Biochemist: This site on the pentapeptide repeat protein from Gemella mixes greasy side chains with an asparagine and charges of both signs. How does a 90-residue minibinder cover the greasy parts while giving the polar groups partners to replace water?

The target is: MRRANLQYANIKGAKLYAAVLEGANLKNIIFDNKTEYYKLYCPEQGAFIAYKKGLNNRIIKLLIPSDSKRVSSTRNCCRCDKAKVLEIKNFEGTIFYDEAWSTVAEDFCYKLGEWIYAGNFNEDRWYDSTGGIHFWMTEEEAKNIKNKRCRR

The starting binder is: GLSEAEGREIVARFRERSDAYTARVARLKRSGASAAELKESGKQGYRRLIRKALRLRRRNEGDERGEEVFDAQLEVSDDYDERIAAIKNA

Modelled complex:
Amino acid sequence: MRRANLQYANIKGAKLYAAVLEGANLKNIIFDNKTEYYKLYCPEQGAFIAYKKGLNNRIIKLLIPSDSKRVSSTRNCCRCDKAKVLEIKNFEGTIFYDEAWSTVAEDFCYKLGEWIYAGNFNEDRWYDSTGGIHFWMTEEEAKNIKNKRCRR
Amino acid sequence: GLSEAEGREIVARFRERSDAYTARVARLKRSGASAAELKESGKQGYRRLIRKALRLRRRNEGDERGEEVFDAQLEVSDDYDERIAAIKNA
Repeated sequence: MRRANLQYANIKGAKLYAAVLEGANLKNIIFDNKTEYYKLYCPEQGAFIAYKKGLNNRIIKLLIPSDSKRVSSTRNCCRCDKAKVLEIKNFEGTIFYDEAWSTVAEDFCYKLGEWIYAGNFNEDRWYDSTGGIHFWMTEEEAKNIKNKRCRR
Repeated sequence: GLSEAEGREIVARFRERSDAYTARVARLKRSGASAAELKESGKQGYRRLIRKALRLRRRNEGDERGEEVFDAQLEVSDDYDERIAAIKNA
């Protein structure tokens, strides 16, 4: 459905997981509470805790503050423009680190206690591989992401 | 593209670097270095390993064997982290 004209389309009850809506015309689209993955996968408002995985399976716990822009497309991966690094640990939670390196962004390092900003944040939610700090809502979701396929 | 022999040599030299950085931390431990000094030395070794691996991955972008080498280097760096933790706790 990339670049499709879906204006006035009826997607009530649709299962949109992994659908490609990049560049689609969604003006006046008809959806309901059974339409899966059309609403944000993360909280639309407020602060919350999120997770991502750095190199060497280091799990990074993030604070997404209430004033952080946030979006998601049709998958469990979300993006935001601002986050704070709260904790970095191994999968077992037995070793804690001060740093974790990004799986995709060269020379980018998450540092404990620091704020991260994505100046290149793209507010168009239907683009998956675009600017932003990528995150997952649960620790388990973050752990299951393969390093070769992680987004920024 | 990388040959199989080139890939093996890259990983072998990466392991040698890991071993050298591990030995440095062990020497600091034996000489009575503080927990903070051991932590900093371990972090420096890790940073050097990861930066080297990332640079090589970039040079071999699109090469399937380049990705296999990168995965092997990550395994070496995981082992390094475990060895450093063991030295610090000894």

Structural biologist: It uses its second and third helices, which face target L55, N56 and R58 and an acid-rich stretch around W101. All structures and binding verdicts here are computed, with no experiment behind them. Each design is compared with the reference, the best design so far.

Biochemist: What does D71E do to the starting binder?

Structural biologist: Predicted binding is essentially unchanged, so the reference stays. Neither acid at this third-helix position holds a steady target contact, though binder R58 stops resting against target E106.

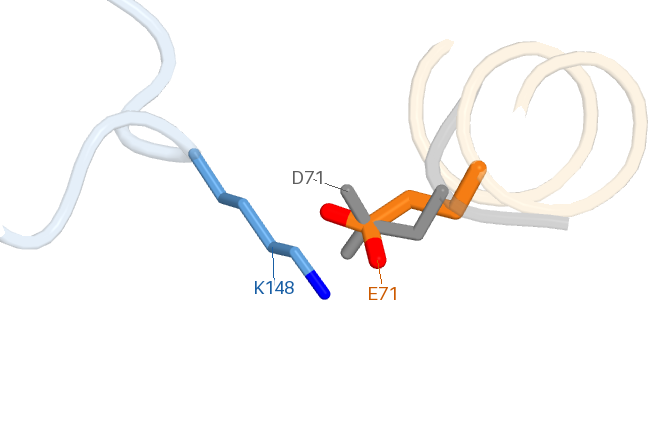
D71E near target K148, with the old side chain gray, the new one orange and target residues blue. In every panel, a dashed line is a polar contact in that particular model; the text goes by what most predictions agree on, which may be fewer bonds.

Biochemist: And K43Y+Y46V+R47S, in the second helix?

Structural biologist: That design scores far below the reference. Binder K43 and R47 normally pair with target D98 and E99, while Y46 hydrogen-bonds to target N56 and lies against R58 and W101. The variant has no reliable placement, and I cannot separate the loss of two charges from that of the tyrosine.

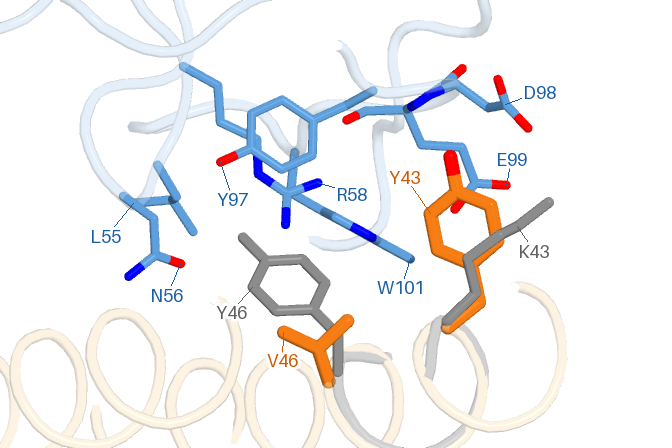
K43Y and Y46V laid onto the earlier pose, near target N56, D98 and W101.

Biochemist: What about Y46Q alone?

Structural biologist: It is predicted to improve binding and becomes the reference. Glutamine keeps the hydrogen bond to target N56 but gives up the ring's packing. That suggests the polar contact matters more here, although the contacts do not explain the gain.

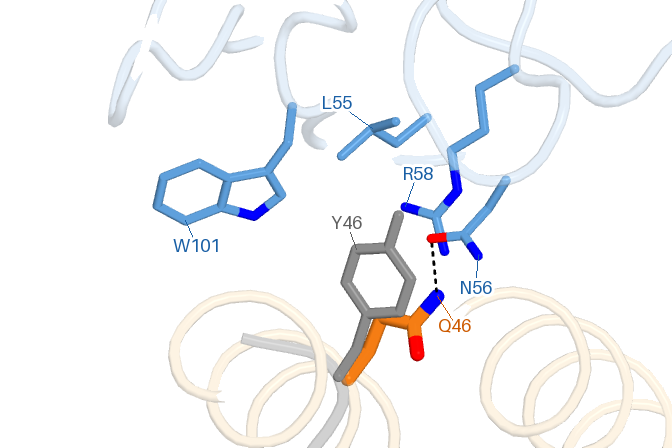
Y46Q beside target L55, N56, R58 and W101.

Biochemist: From there, how does Q46Y+D71E+D81E fare?

Structural biologist: It is predicted to diminish binding sharply. Binder Y46 bonds to target N56, E71 makes no steady contact, and E81 retains the salt bridge to target R58. Elsewhere, binder R58 loses its bridge to target D107. The longer acid at 81 may shift the fit, but that edit is not isolated.

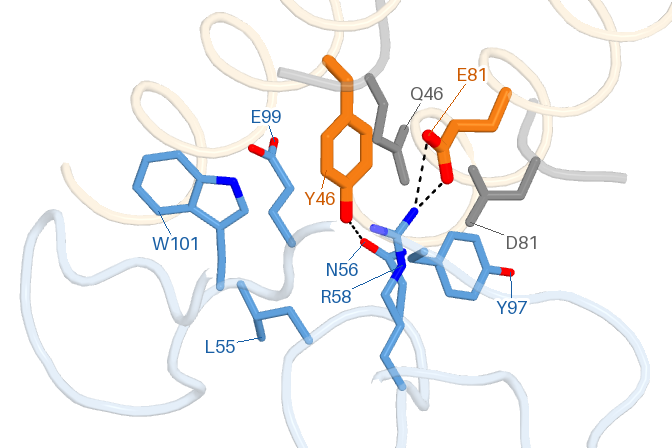
Q46Y and D81E with target N56, R58, Y97 and W101.

Biochemist: And R24E+Q46Y+L54I+E61P?

Structural biologist: This scores far below the reference, with no dependable bound arrangement. In the reference, binder L54 touches target L55 and Q46 bonds to N56, while binder R24 and E61 lack steady partners. A beta-branched residue in the helix or a proline in the loop could disturb the shape.

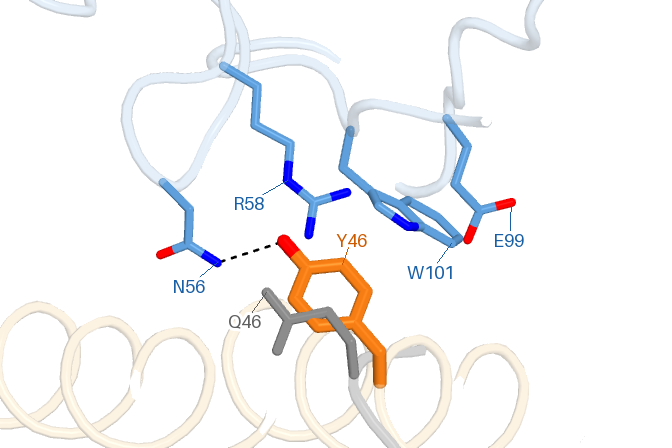
Q46Y among target N56, R58, E99 and W101.

Biochemist: What happens with just D81P?

Structural biologist: It is predicted to impair binding severely. The third helix loses the acid that pairs with target R58, and the binder's position becomes uncertain. Proline also lacks the backbone NH that a helix uses, so both charge loss and distortion are plausible causes.

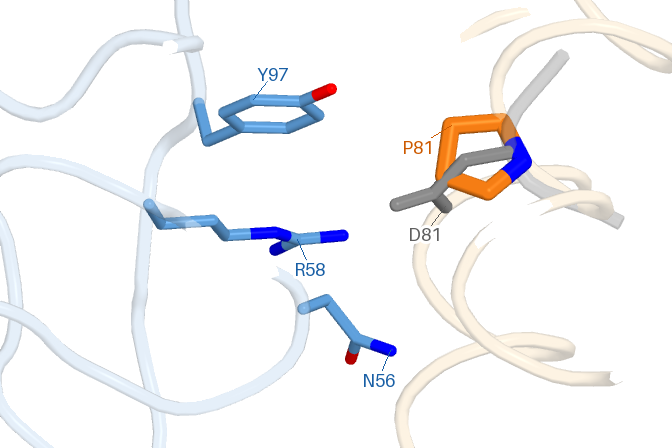
D81P superposed on the earlier pose, with target N56, R58 and Y97.

Biochemist: How about K43N+R57Q+D78A?

Structural biologist: It scores far below the reference. Binder K43 has a salt bridge to target D98 to lose, and D78 a hydrogen bond to N56, whereas R57 only grazes target T103 and K148. Removing the first two interactions may be the cost, but there is no trustworthy model of the new interface.

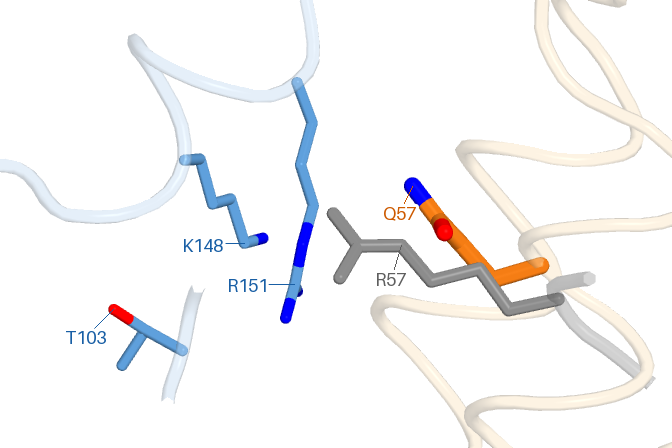
R57Q near target T103, K148 and R151.

Biochemist: What comes of Q46Y+E61R+E68Q+K88E?

Structural biologist: Together they are predicted to boost binding greatly, and all four carry forward. In the binder's loop, R61 forms a salt bridge with target E106, where glutamate has no steady contact. Y46 keeps the bond to target N56 and adds packing against N56, R58 and W101. Binder positions 68 and 88 remain without partners.

Binder L74 also gains a backbone hydrogen bond with target N56, and A85 meets target I95, while binder K39 loses its bridge to D98. Since tyrosine alone scores below glutamine in the starting background, the charge reversal at 61 is an attractive explanation, though unproven.

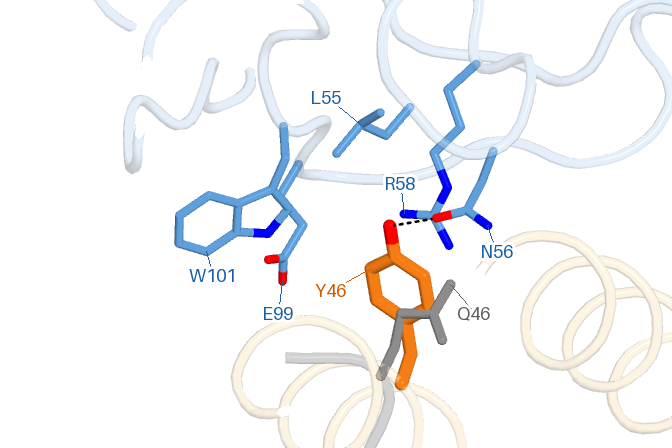
Q46Y with target L55, N56, R58, E99 and W101.

Biochemist: What does A35P do to that reference?

Structural biologist: It is predicted to diminish binding. Neither residue steadily touches the target, so contacts offer no explanation; proline may unsettle the second helix.

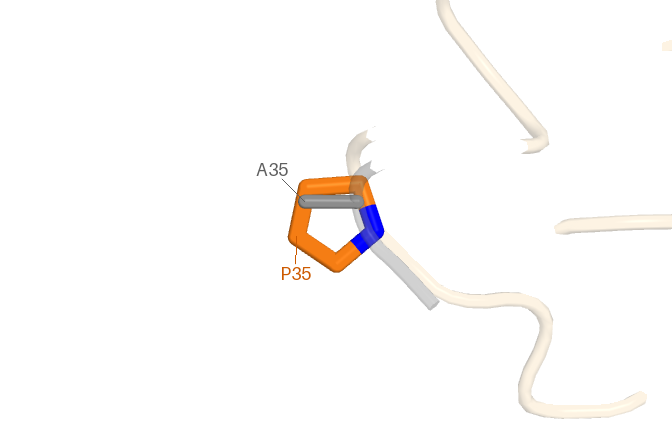
A35P, with no target residue close enough to be drawn.

Biochemist: And K43I+R51N+R61H+L74I?

Structural biologist: That combination is predicted to impair binding heavily. It replaces the binder's K43 and R61, which pair with target D98 and E106, along with R51, which lies on target W101, and L74, which meets target L55 and N56. No convincing complex emerges, and any of these edits could contribute.

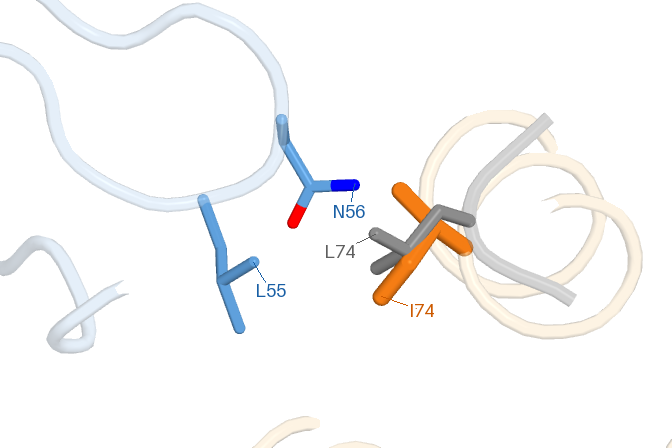
L74I beside target L55 and N56.

Biochemist: Where does R57E+R61K+F70Y+A85L land?

Structural biologist: It scores far below the reference, and its docking is unresolved. In the reference, binder F70 and A85 sit against target L55 and I95, so an added hydroxyl or extra bulk might fit poorly. The design also changes the partner of target E106 and reverses a charge near T103, leaving the cause open.

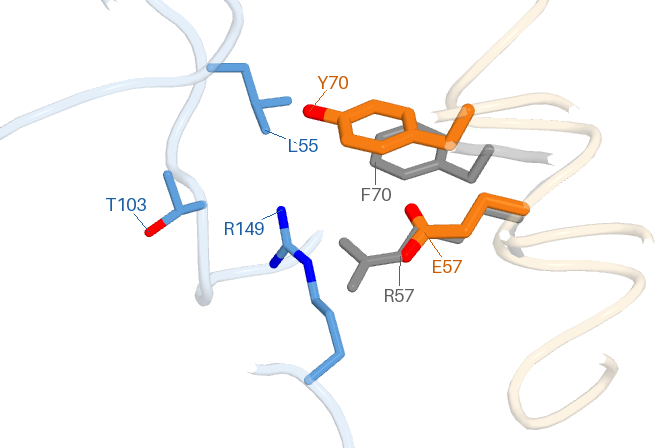
F70Y and R57E laid onto the earlier pose, with target L55, T103 and R149.

Biochemist: What about R48I+R59E+D81N?

Structural biologist: This one scores below the reference. Binder positions 48 and 59 have no steady target contact before or after. At 81, the salt bridge to target R58 becomes a hydrogen bond from a neutral amide. That may weaken the attraction, despite a new bond from binder R57 to the backbone of target T103.

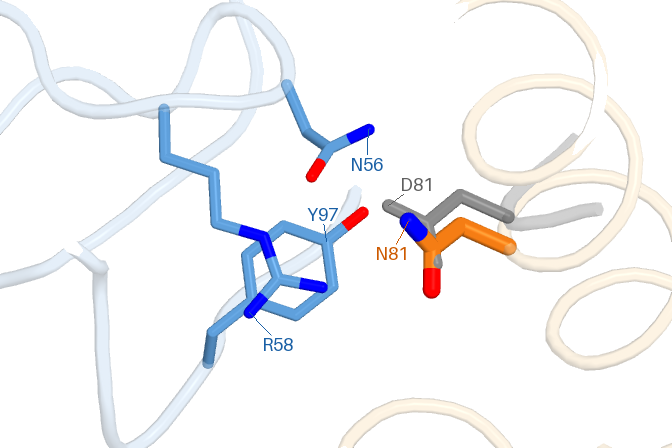
D81N near target N56, R58 and Y97.

Biochemist: And Y46F by itself?

Structural biologist: Removing that hydroxyl is predicted to diminish binding drastically. The ring still lies against target N56 and R58, but loses the N56 hydrogen bond and its contact with W101. Binder L74 also loses its bond to N56, and packing against target E99 and I95 falls away, although binder R57 gains a bond to the T103 backbone. Taken with glutamine's result, this suggests position 46 needs a hydrogen-bonding group more than a ring.

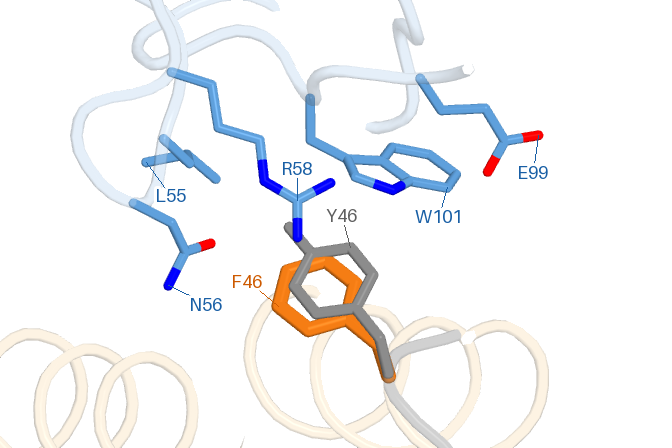
Y46F among target L55, N56, R58, E99 and W101.

Biochemist: How does T22V+K43R+D78S compare?

Structural biologist: It scores above the reference and replaces it. Binder R43 keeps the salt bridge to target D98, packs against that residue and adds a hydrogen bond to the backbone of target F96. Arginine's broad guanidinium can serve several acceptors, which may help. Binder S78 preserves the bond to target N56, and position 22, in the first helix, stays off the interface. Binder Y46 and D81 also gain packing with target E99 and Y97, respectively. The credit belongs to the set.

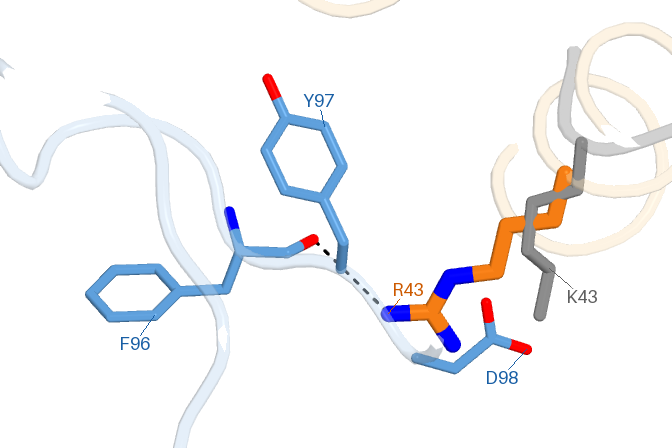
K43R beside target F96, Y97 and D98.

Biochemist: And R57K+L74A+S78P?

Structural biologist: Those edits are predicted to impair binding greatly. Binder position 57 goes from brushing target T103 to sitting near the like charge of target R151. A74 gives up leucine's contacts with target L55 and N56 and only skims N147, while P78 touches N56 without serine's hydrogen bond. Binder R43 and Y46 lose their hydrogen bonds to F96 and N56 too. New packing on target L55 and W101 apparently cannot compensate.

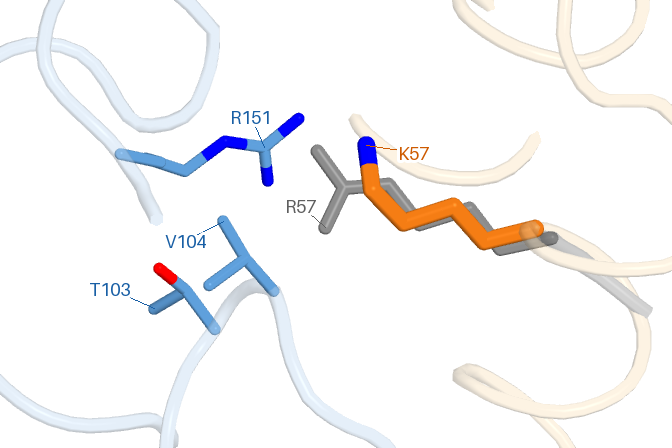
R57K with the old binder laid onto the new pose, near target T103, V104 and R151.

Biochemist: Which design comes out best overall?

Structural biologist: The one carrying T22V+K43R+E61R+E68Q+D78S+K88E, with tyrosine back at 46. It scores far above the start, and its interface is confidently predicted.

Its sequence is: GLSEAEGREIVARFRERSDAYVARVARLKRSGASAAELKESGRQGYRRLIRKALRLRRRNRGDERGEQVFDAQLEVSSDYDERIAAIENA

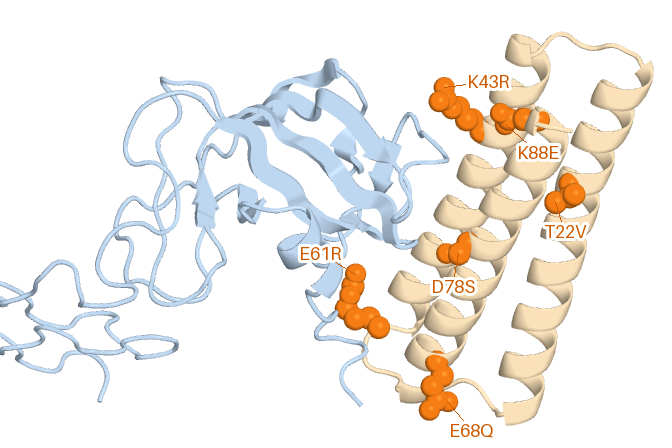
The final complex, with the target pale blue, the binder pale orange and side chains that differ from the start as orange spheres.

Biochemist: So what does this target want from a binder?

Structural biologist: The predictions favor surrounding target N56 with hydrogen bonds, here from binder Y46, S77, S78 and the backbone at L74. Glutamine also serves at 46 in the starting background. Beside that polar center, binder F70 and L74 cover target L55; I50, R51 and L54 cover target W101; and the small A85 meets target I95.

They also favor complementary charges: binder R43 and R47 for target D98, binder R58 for D107, binder R61 for E106, and an aspartate at 81 for target R58. Many of these preferences rest on contacts and combined edits. The clearest predicted warnings come from single edits: avoid phenylalanine at 46 and proline at helical positions 35 and 81.